# A nanobody against propanediol dehydratase

The nanobody covered one face of a helix in propanediol dehydratase from Syntrophomonadaceae, along with a neighboring strand and nearby loops. This surface combined a nonpolar patch, rich in leucine, with acidic side chains and accessible backbone groups.

Target sequence: MRDLTAKETLSIVVCHEDGESARQLAEYASRGIEEEHMPVLLLPVATGNSIELARLACETSLLAVGVGIDQQGSISLTHFQMPADKPVLHAPSGSDTRKARLMGGNAARLYKRIPFIFE

Starting nanobody, numbered sequentially along its chain: QVQLVESGGGLVQAGGSLRLSCAASGFTVENNANWWYRQAPGKEREWVAAISGREGTTWYADSVKGRFTISRDNAKNTVYLQMNSLKPEDTAVYYCNVVAPESEEDRGNYWGQGTQVTVSA

Modelled complex:
Amino acid sequence: MRDLTAKETLSIVVCHEDGESARQLAEYASRGIEEEHMPVLLLPVATGNSIELARLACETSLLAVGVGIDQQGSISLTHFQMPADKPVLHAPSGSDTRKARLMGGNAARLYKRIPFIFE
Amino acid sequence: QVQLVESGGGLVQAGGSLRLSCAASGFTVENNANWWYRQAPGKEREWVAAISGREGTTWYADSVKGRFTISRDNAKNTVYLQMNSLKPEDTAVYYCNVVAPESEEDRGNYWGQGTQVTVSA
Repeated sequence: MRDLTAKETLSIVVCHEDGESARQLAEYASRGIEEEHMPVLLLPVATGNSIELARLACETSLLAVGVGIDQQGSISLTHFQMPADKPVLHAPSGSDTRKARLMGGNAARLYKRIPFIFE
Repeated sequence: QVQLVESGGGLVQAGGSLRLSCAASGFTVENNANWWYRQAPGKEREWVAAISGREGTTWYADSVKGRFTISRDNAKNTVYLQMNSLKPEDTAVYYCNVVAPESEEDRGNYWGQGTQVTVSA
């Protein structure tokens, strides 16, 4: 049954590990997505590295775009059409909230097919 | 056409076990993330477990971790939720869910009709 009331997945999905570090980065990534005028769905999950989480996110998103964030501060951005182990963008461990917000903005830009911002 | 049919719900005493099934057609469970959600009376729908499409990595909500196991049988195109050590607070309608391709550029969000699980004290 197609669920017309489950429009939350008509969003870029951000999956993140449990824990304050990943949760904070996910909140800033969400702000980056919203600043680009795209809807976002945050899904806390118990464990996973950023690449696995980004994969789950894009597979859950009706927009086919996902962001994964882990407790080590790694952030990955991917699209459903990418190979599971090759994210479109990957920030290694130790990301701060500025990098997370930028990655969120780039998730929206990936969907819109406009150039990324690196800074 | 994508269809999901849940089965395996029922009434069980606390401490018991049930296995839910989600038989899928119109897409390949191996290629898409599959979720189990539940909704108790008067509460919002909450996720319970997920399995990724390609690698089969699994995730669980804290409330069910160690008690529930999500799995799939690719030959039967079916996703399962094995529920052990059931508690009264697990009482809910359980739904399987997938976002699956409808065309080259479109995806759809699909839910089963749900299966009732009732756990008595």

At the outset, the binder's Trp35, Trp47 and Trp59 lay across the strand and helix, and its backbone at Ala33 and Gly53 hydrogen-bonded to target Glu59. The third binding loop, CDR3, gathered around target Leu62. Every structure and outcome described here was computed, and none came from measurement. Each round altered the best design so far, called the parent sequence.

## Round 1: glycine 53 to alanine, asparagine 109 to glutamine, tyrosine 110 to isoleucine

With these substitutions present, the binder's hold was predicted to loosen greatly. In the parent, Gly53 bonded to target Glu59, Asn109 to target Asp3 and Thr9, and Tyr110 rested on target Arg2. The variant could not be placed reliably, and no single substitution could be blamed.

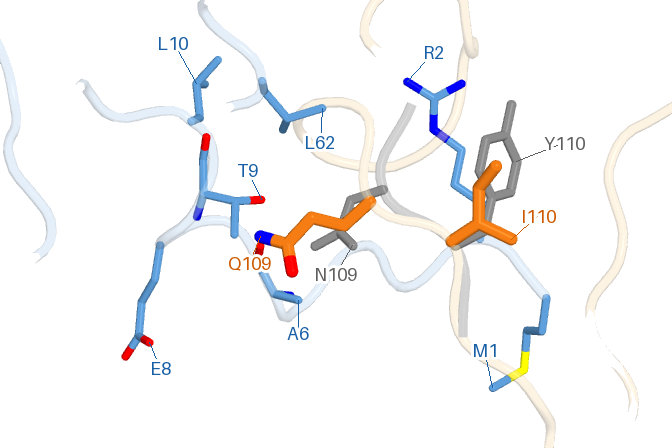
Asparagine 109 to glutamine and tyrosine 110 to isoleucine are overlaid on the parent pose, with old side chains gray, new ones orange, and target residues, including Arg2 and Thr9, blue. These views use one predicted model apiece and draw its polar contacts as dashes; the text follows the consensus of the predictions, so the two can differ.

## Round 2: glutamate 55 to isoleucine

On changing glutamate 55 to isoleucine, predicted binding deteriorated sharply versus the parent sequence. Glu55, in CDR2, had only grazed target Ala84, too faint a contact to explain why the variant lacked a dependable pose.

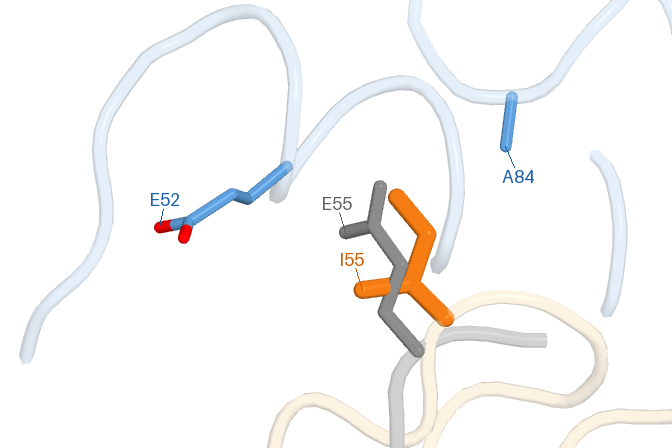
Glutamate 55 to isoleucine is shown with target Glu52 and Ala84.

## Round 3: asparagine 31 to serine, arginine 54 to tyrosine, arginine 107 to histidine

This triple variant showed much poorer predicted binding, and its placement was uncertain. Asn31 and Arg54 had hardly met the target, whereas Arg107 had bonded to the backbone of target Glu59 and Ser61 while lying against Leu62, Ala64 and Phe80. The shorter histidine probably could not do both, although it was never tested alone.

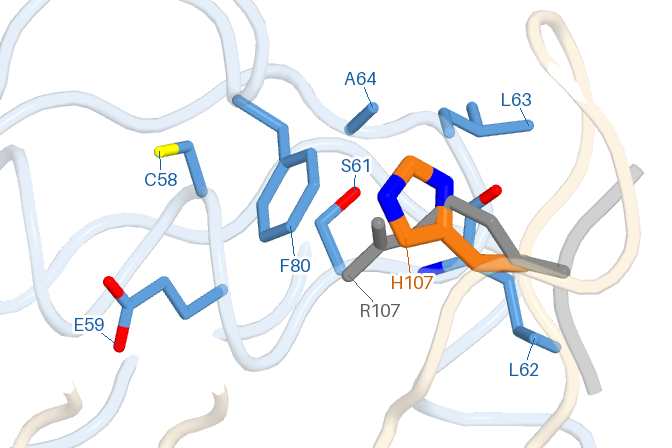
Arginine 107 to histidine is overlaid on the parent pose near target Glu59, Ser61, Leu62 and Phe80.

## Round 4: proline 101 to alanine

With proline 101 changed to alanine, the binder's grip was expected to stay about the same. Neither residue made lasting contact with the target. Binder Asn109 gained a hydrogen bond to the backbone of target Thr5, but the substitution was not kept.

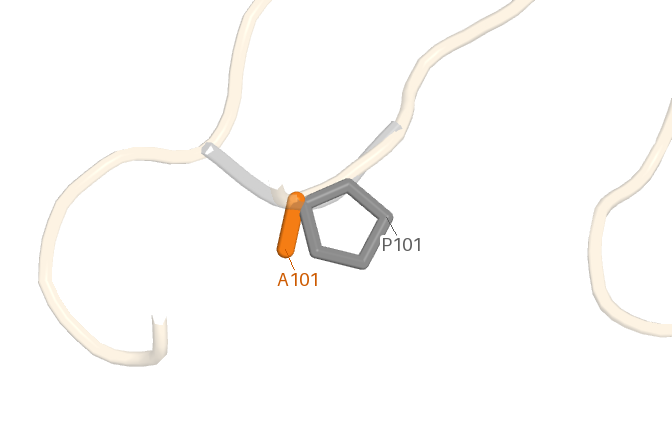
Proline 101 to alanine is shown with no target residue close enough to draw.

## Round 5: tyrosine 110 to valine

After the change of tyrosine 110 to valine, computed binding fell far below that of the parent sequence. No trustworthy pose emerged. Tyrosine's ring had lain against target Arg2, and a small branched side chain may have been a poor replacement for that broad surface.

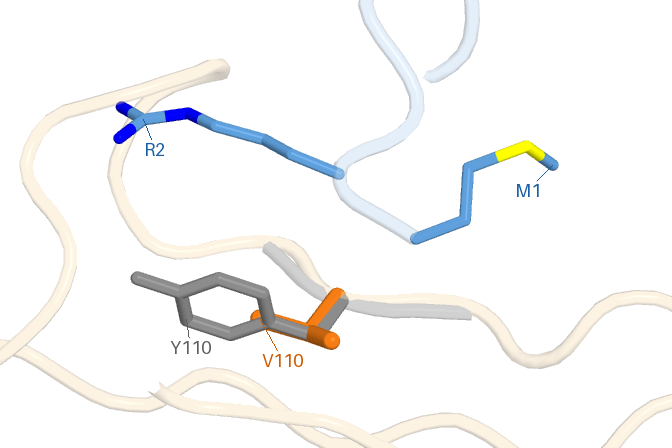
Tyrosine 110 to valine is overlaid on the parent pose beside target Met1 and Arg2.

## Round 6: glycine 108 to glutamate

The glycine 108 to glutamate variant showed much poorer predicted binding. Gly108 had brushed target Arg2 and Leu62. Glutamate may have restricted the loop's backbone or brought charge too near the leucine, but there was no reliable pose to check.

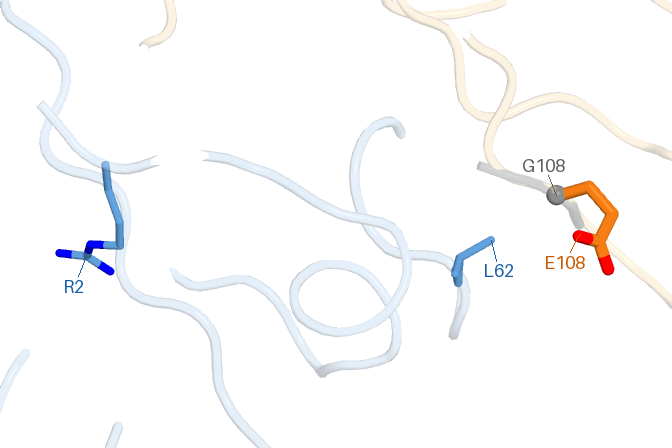
Glycine 108 to glutamate is shown with target Arg2 and Leu62.

## Round 7: asparagine 31 to arginine, arginine 54 to serine, threonine 57 to lysine

Provided all three substitutions were present, the binder's hold was predicted to tighten, and this variant became the parent sequence. Lys57 settled against target Glu52, which threonine had scarcely reached. Arg31 and Ser54 made only glancing contacts. A longer, positive side chain beside an acidic one offered a plausible explanation, though its contribution was not isolated.

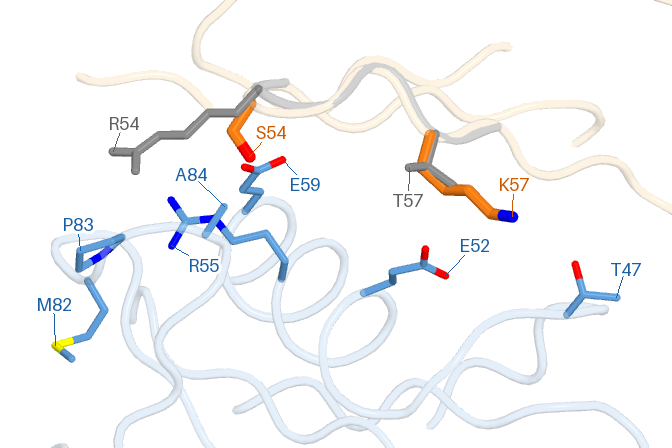
Arginine 54 to serine and threonine 57 to lysine are shown with target Glu52, Arg55, Glu59 and Ala84.

## Round 8: glycine 108 to glutamate

On changing glycine 108 to glutamate, predicted binding deteriorated versus the new parent sequence. Like glycine, glutamate only skimmed target Leu62. Binder Tyr37 and Trp111 gained contact with target Leu4, and binder Arg107 bonded to the backbone of target Cys58, so the contacts did not explain the decline.

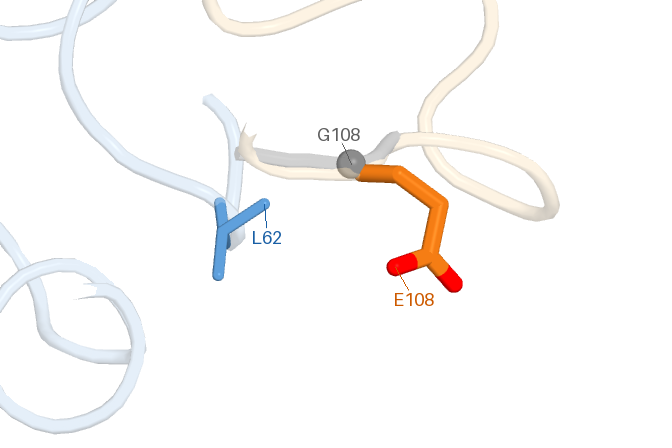
Glycine 108 to glutamate is shown beside target Leu62.

## Round 9: alanine 33 to glutamate, tryptophan 59 to phenylalanine, asparagine 109 to leucine

This variant showed far poorer predicted binding, with no credible pose. Each substitution carried a possible cost. Glutamate at position 33 would have faced the like charge of target Glu59. Phenylalanine lacked the ring NH with which Trp59 could bond to the backbone of target Thr47, and leucine could not keep asparagine's hydrogen bond to target Thr9.

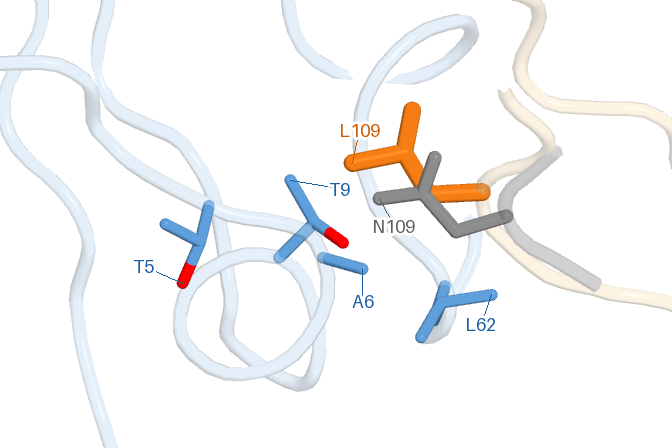
Asparagine 109 to leucine is overlaid on the parent pose near target Thr9 and Leu62.

## Round 10: glutamate 55 to isoleucine

With glutamate 55 changed to isoleucine, the binder's hold was predicted to remain much as it was, and the parent was retained. The side chain moved from target Ala84 to Glu52, while binder Ser52 and Ser54 gained hydrogen bonds to target Glu59 and Arg55, respectively. The contrast with round 2 suggested that the substitutions of round 7 had made this position more tolerant.

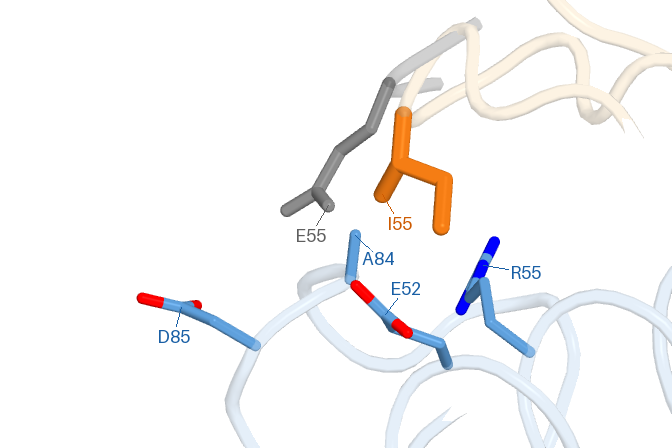
Glutamate 55 to isoleucine is shown with target Glu52, Arg55 and Ala84.

## Round 11: alanine 33 to proline

After the change of alanine 33 to proline, modelled binding deteriorated steeply versus the parent sequence. Ala33, in CDR1, had hydrogen-bonded through its backbone to target Glu59. Proline has no amide hydrogen to donate, which may explain why the variant found no convincing pose.

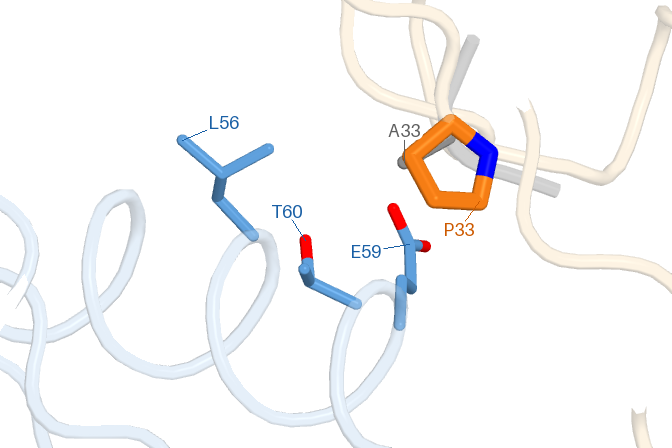
Alanine 33 to proline is shown with target Leu56, Glu59 and Thr60.

## Round 12: asparagine 34 to isoleucine

The asparagine 34 to isoleucine variant showed better predicted binding and became the parent sequence. Neither residue steadily touched the target, and binder Asn109 lost its bond to target Thr9, so contacts did not account for the gain. Isoleucine, which favors strands, may have steadied the segment carrying Ala33 and Trp35.

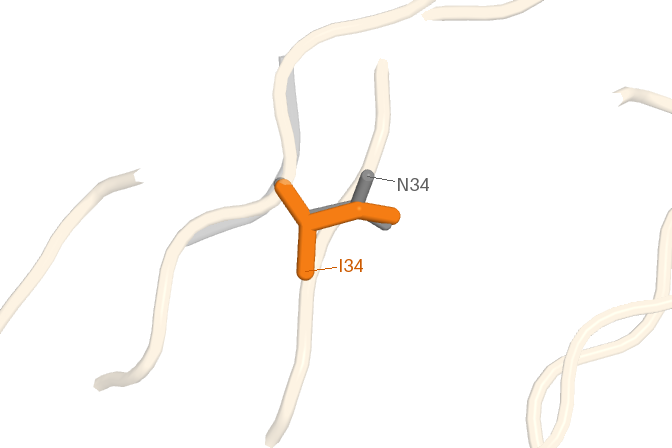
Asparagine 34 to isoleucine is shown with no target residue within drawing range.

## Round 13: arginine 31 to tyrosine, tryptophan 35 to glutamine, lysine 57 to arginine

With these substitutions in place, the binder's hold was expected to slacken severely. Gln35 kept a hydrogen bond to target Thr60 but lost tryptophan's packing against Leu43, Leu56 and Thr60. Arg57 preserved the salt bridge that Lys57 by now made with target Glu52, though not its packing, and Tyr31 made no stable contact.

The binder shifted, losing the bonds from Ala33 and Gly53 to target Glu59 and the contact of Glu55 with target Ala84. Removal of the large ring was a likely, but unproven, cause.

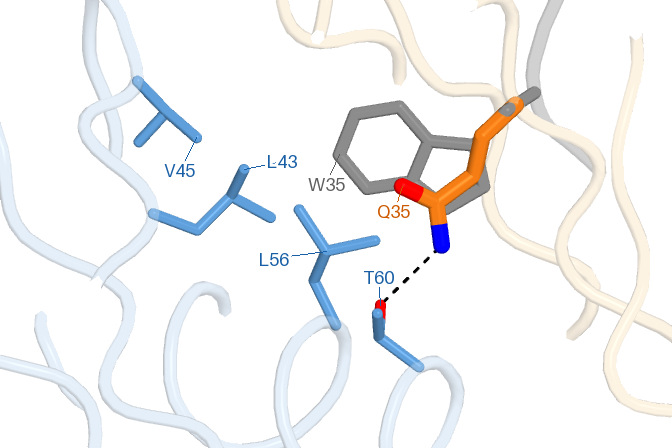
Tryptophan 35 to glutamine is shown with target Leu43, Val45, Leu56 and Thr60.

## Round 14: serine 54 to threonine, glycine 108 to proline, asparagine 109 to glutamate

Under these three substitutions, predicted binding dropped far below that of the parent sequence. The original residues had touched the target only lightly, and the variant could not be positioned with confidence. Proline may have distorted CDR3, consistent with the earlier results at position 108, but the effects were not separable.

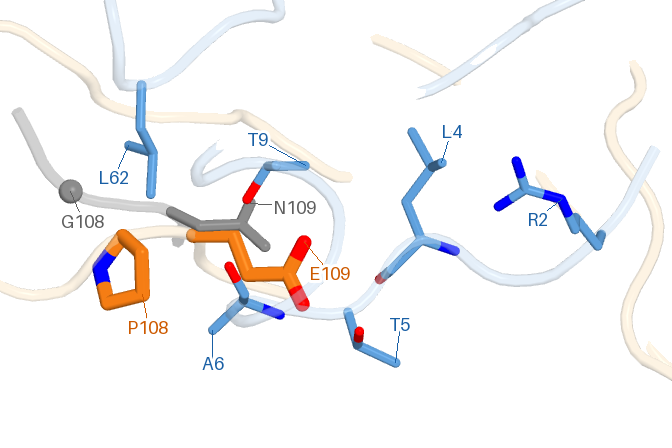
Glycine 108 to proline and asparagine 109 to glutamate are shown with target Arg2, Thr9 and Leu62.

## Round 15: glutamate 55 to isoleucine

The glutamate 55 to isoleucine variant, now including Ile34, showed essentially unchanged predicted binding and was not kept. The side chain again exchanged target Ala84 for Glu52, and binder Ser52 bonded to target Glu59, apparently an even trade.

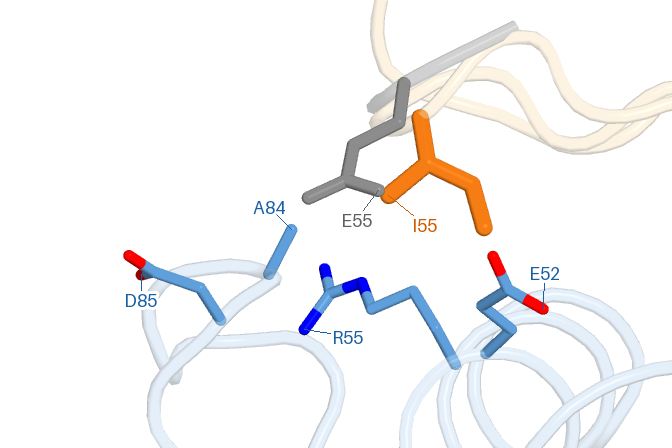
Glutamate 55 to isoleucine is shown among target Glu52, Arg55, Ala84 and Asp85.

## Round 16: glutamate 55 to isoleucine, glutamate 105 to glycine, aspartate 106 to isoleucine

With all three present, the binder's grip was predicted to hold roughly steady, and the parent stayed. Ile55 again lay against target Glu52, while positions 105 and 106 had no persistent target contact before or after. Binder Ser52 bonded to target Glu59, and binder Asn109 met target Ala6 and bonded to Thr9, without evident benefit.

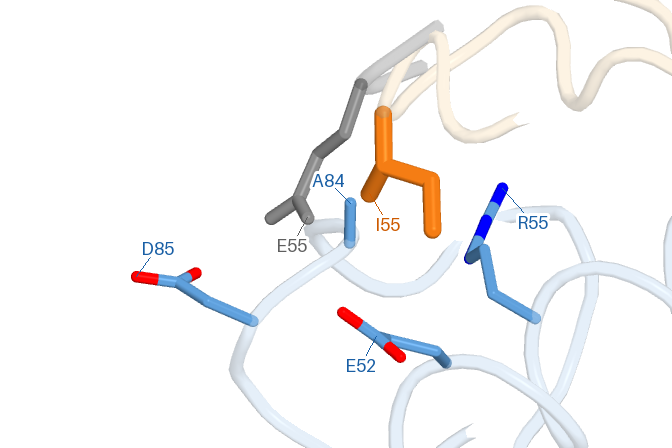
Glutamate 55 to isoleucine is shown near target Glu52, Arg55 and Ala84.

## The final design

The best design came from round 12, and its predicted binding was far better than that of the starting nanobody. It carried asparagine 31 to arginine, asparagine 34 to isoleucine, arginine 54 to serine and threonine 57 to lysine, and its interface was modelled with confidence.

Final sequence: QVQLVESGGGLVQAGGSLRLSCAASGFTVERNAIWWYRQAPGKEREWVAAISGSEGKTWYADSVKGRFTISRDNAKNTVYLQMNSLKPEDTAVYYCNVVAPESEEDRGNYWGQGTQVTVSA

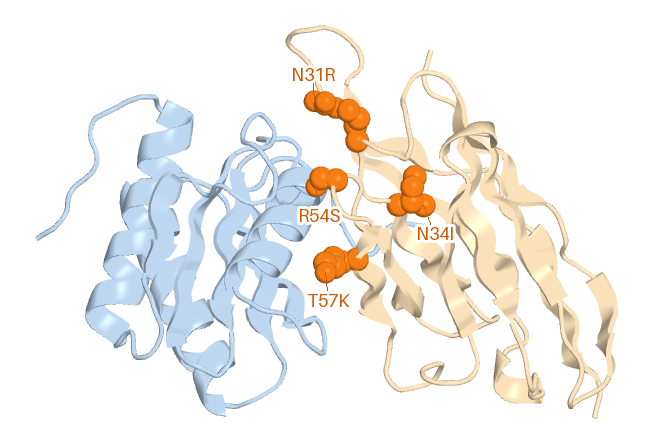
The whole final complex is shown with the target pale blue, the binder pale orange, and side chains that differ from the start as orange spheres.

## What the target wanted from a binder

The predictions favored large aromatic side chains over the nonpolar patch: binder Trp35 on target Leu43, Leu56 and Thr60, Trp47 on target Val45, and Trp59 on target Val45, Glu52, Leu53 and Leu56. Small residues at binder positions 33 and 53 offered backbone hydrogen bonds to target Glu59. In CDR3, Val99 and the long Arg107 covered target Leu62, with the arginine also bonding to the target's backbone.

Around this core, the predictions preferred isoleucine at binder position 34, and lysine at 57 facing target Glu52, in company with binder Arg31 and Ser54. Binder positions 101, 105 and 106 tolerated the substitutions tried, as did 55 in the later parents.

The predictions argued against proline at binder position 33, glutamate in place of Gly108 and, in the starting design, valine in place of Tyr110. Replacing Trp35, Gly53, Trp59, Arg107 or Asn109 also fared badly, though only combinations were tested. Added hydrogen bonds alone were no dependable sign of better predicted binding.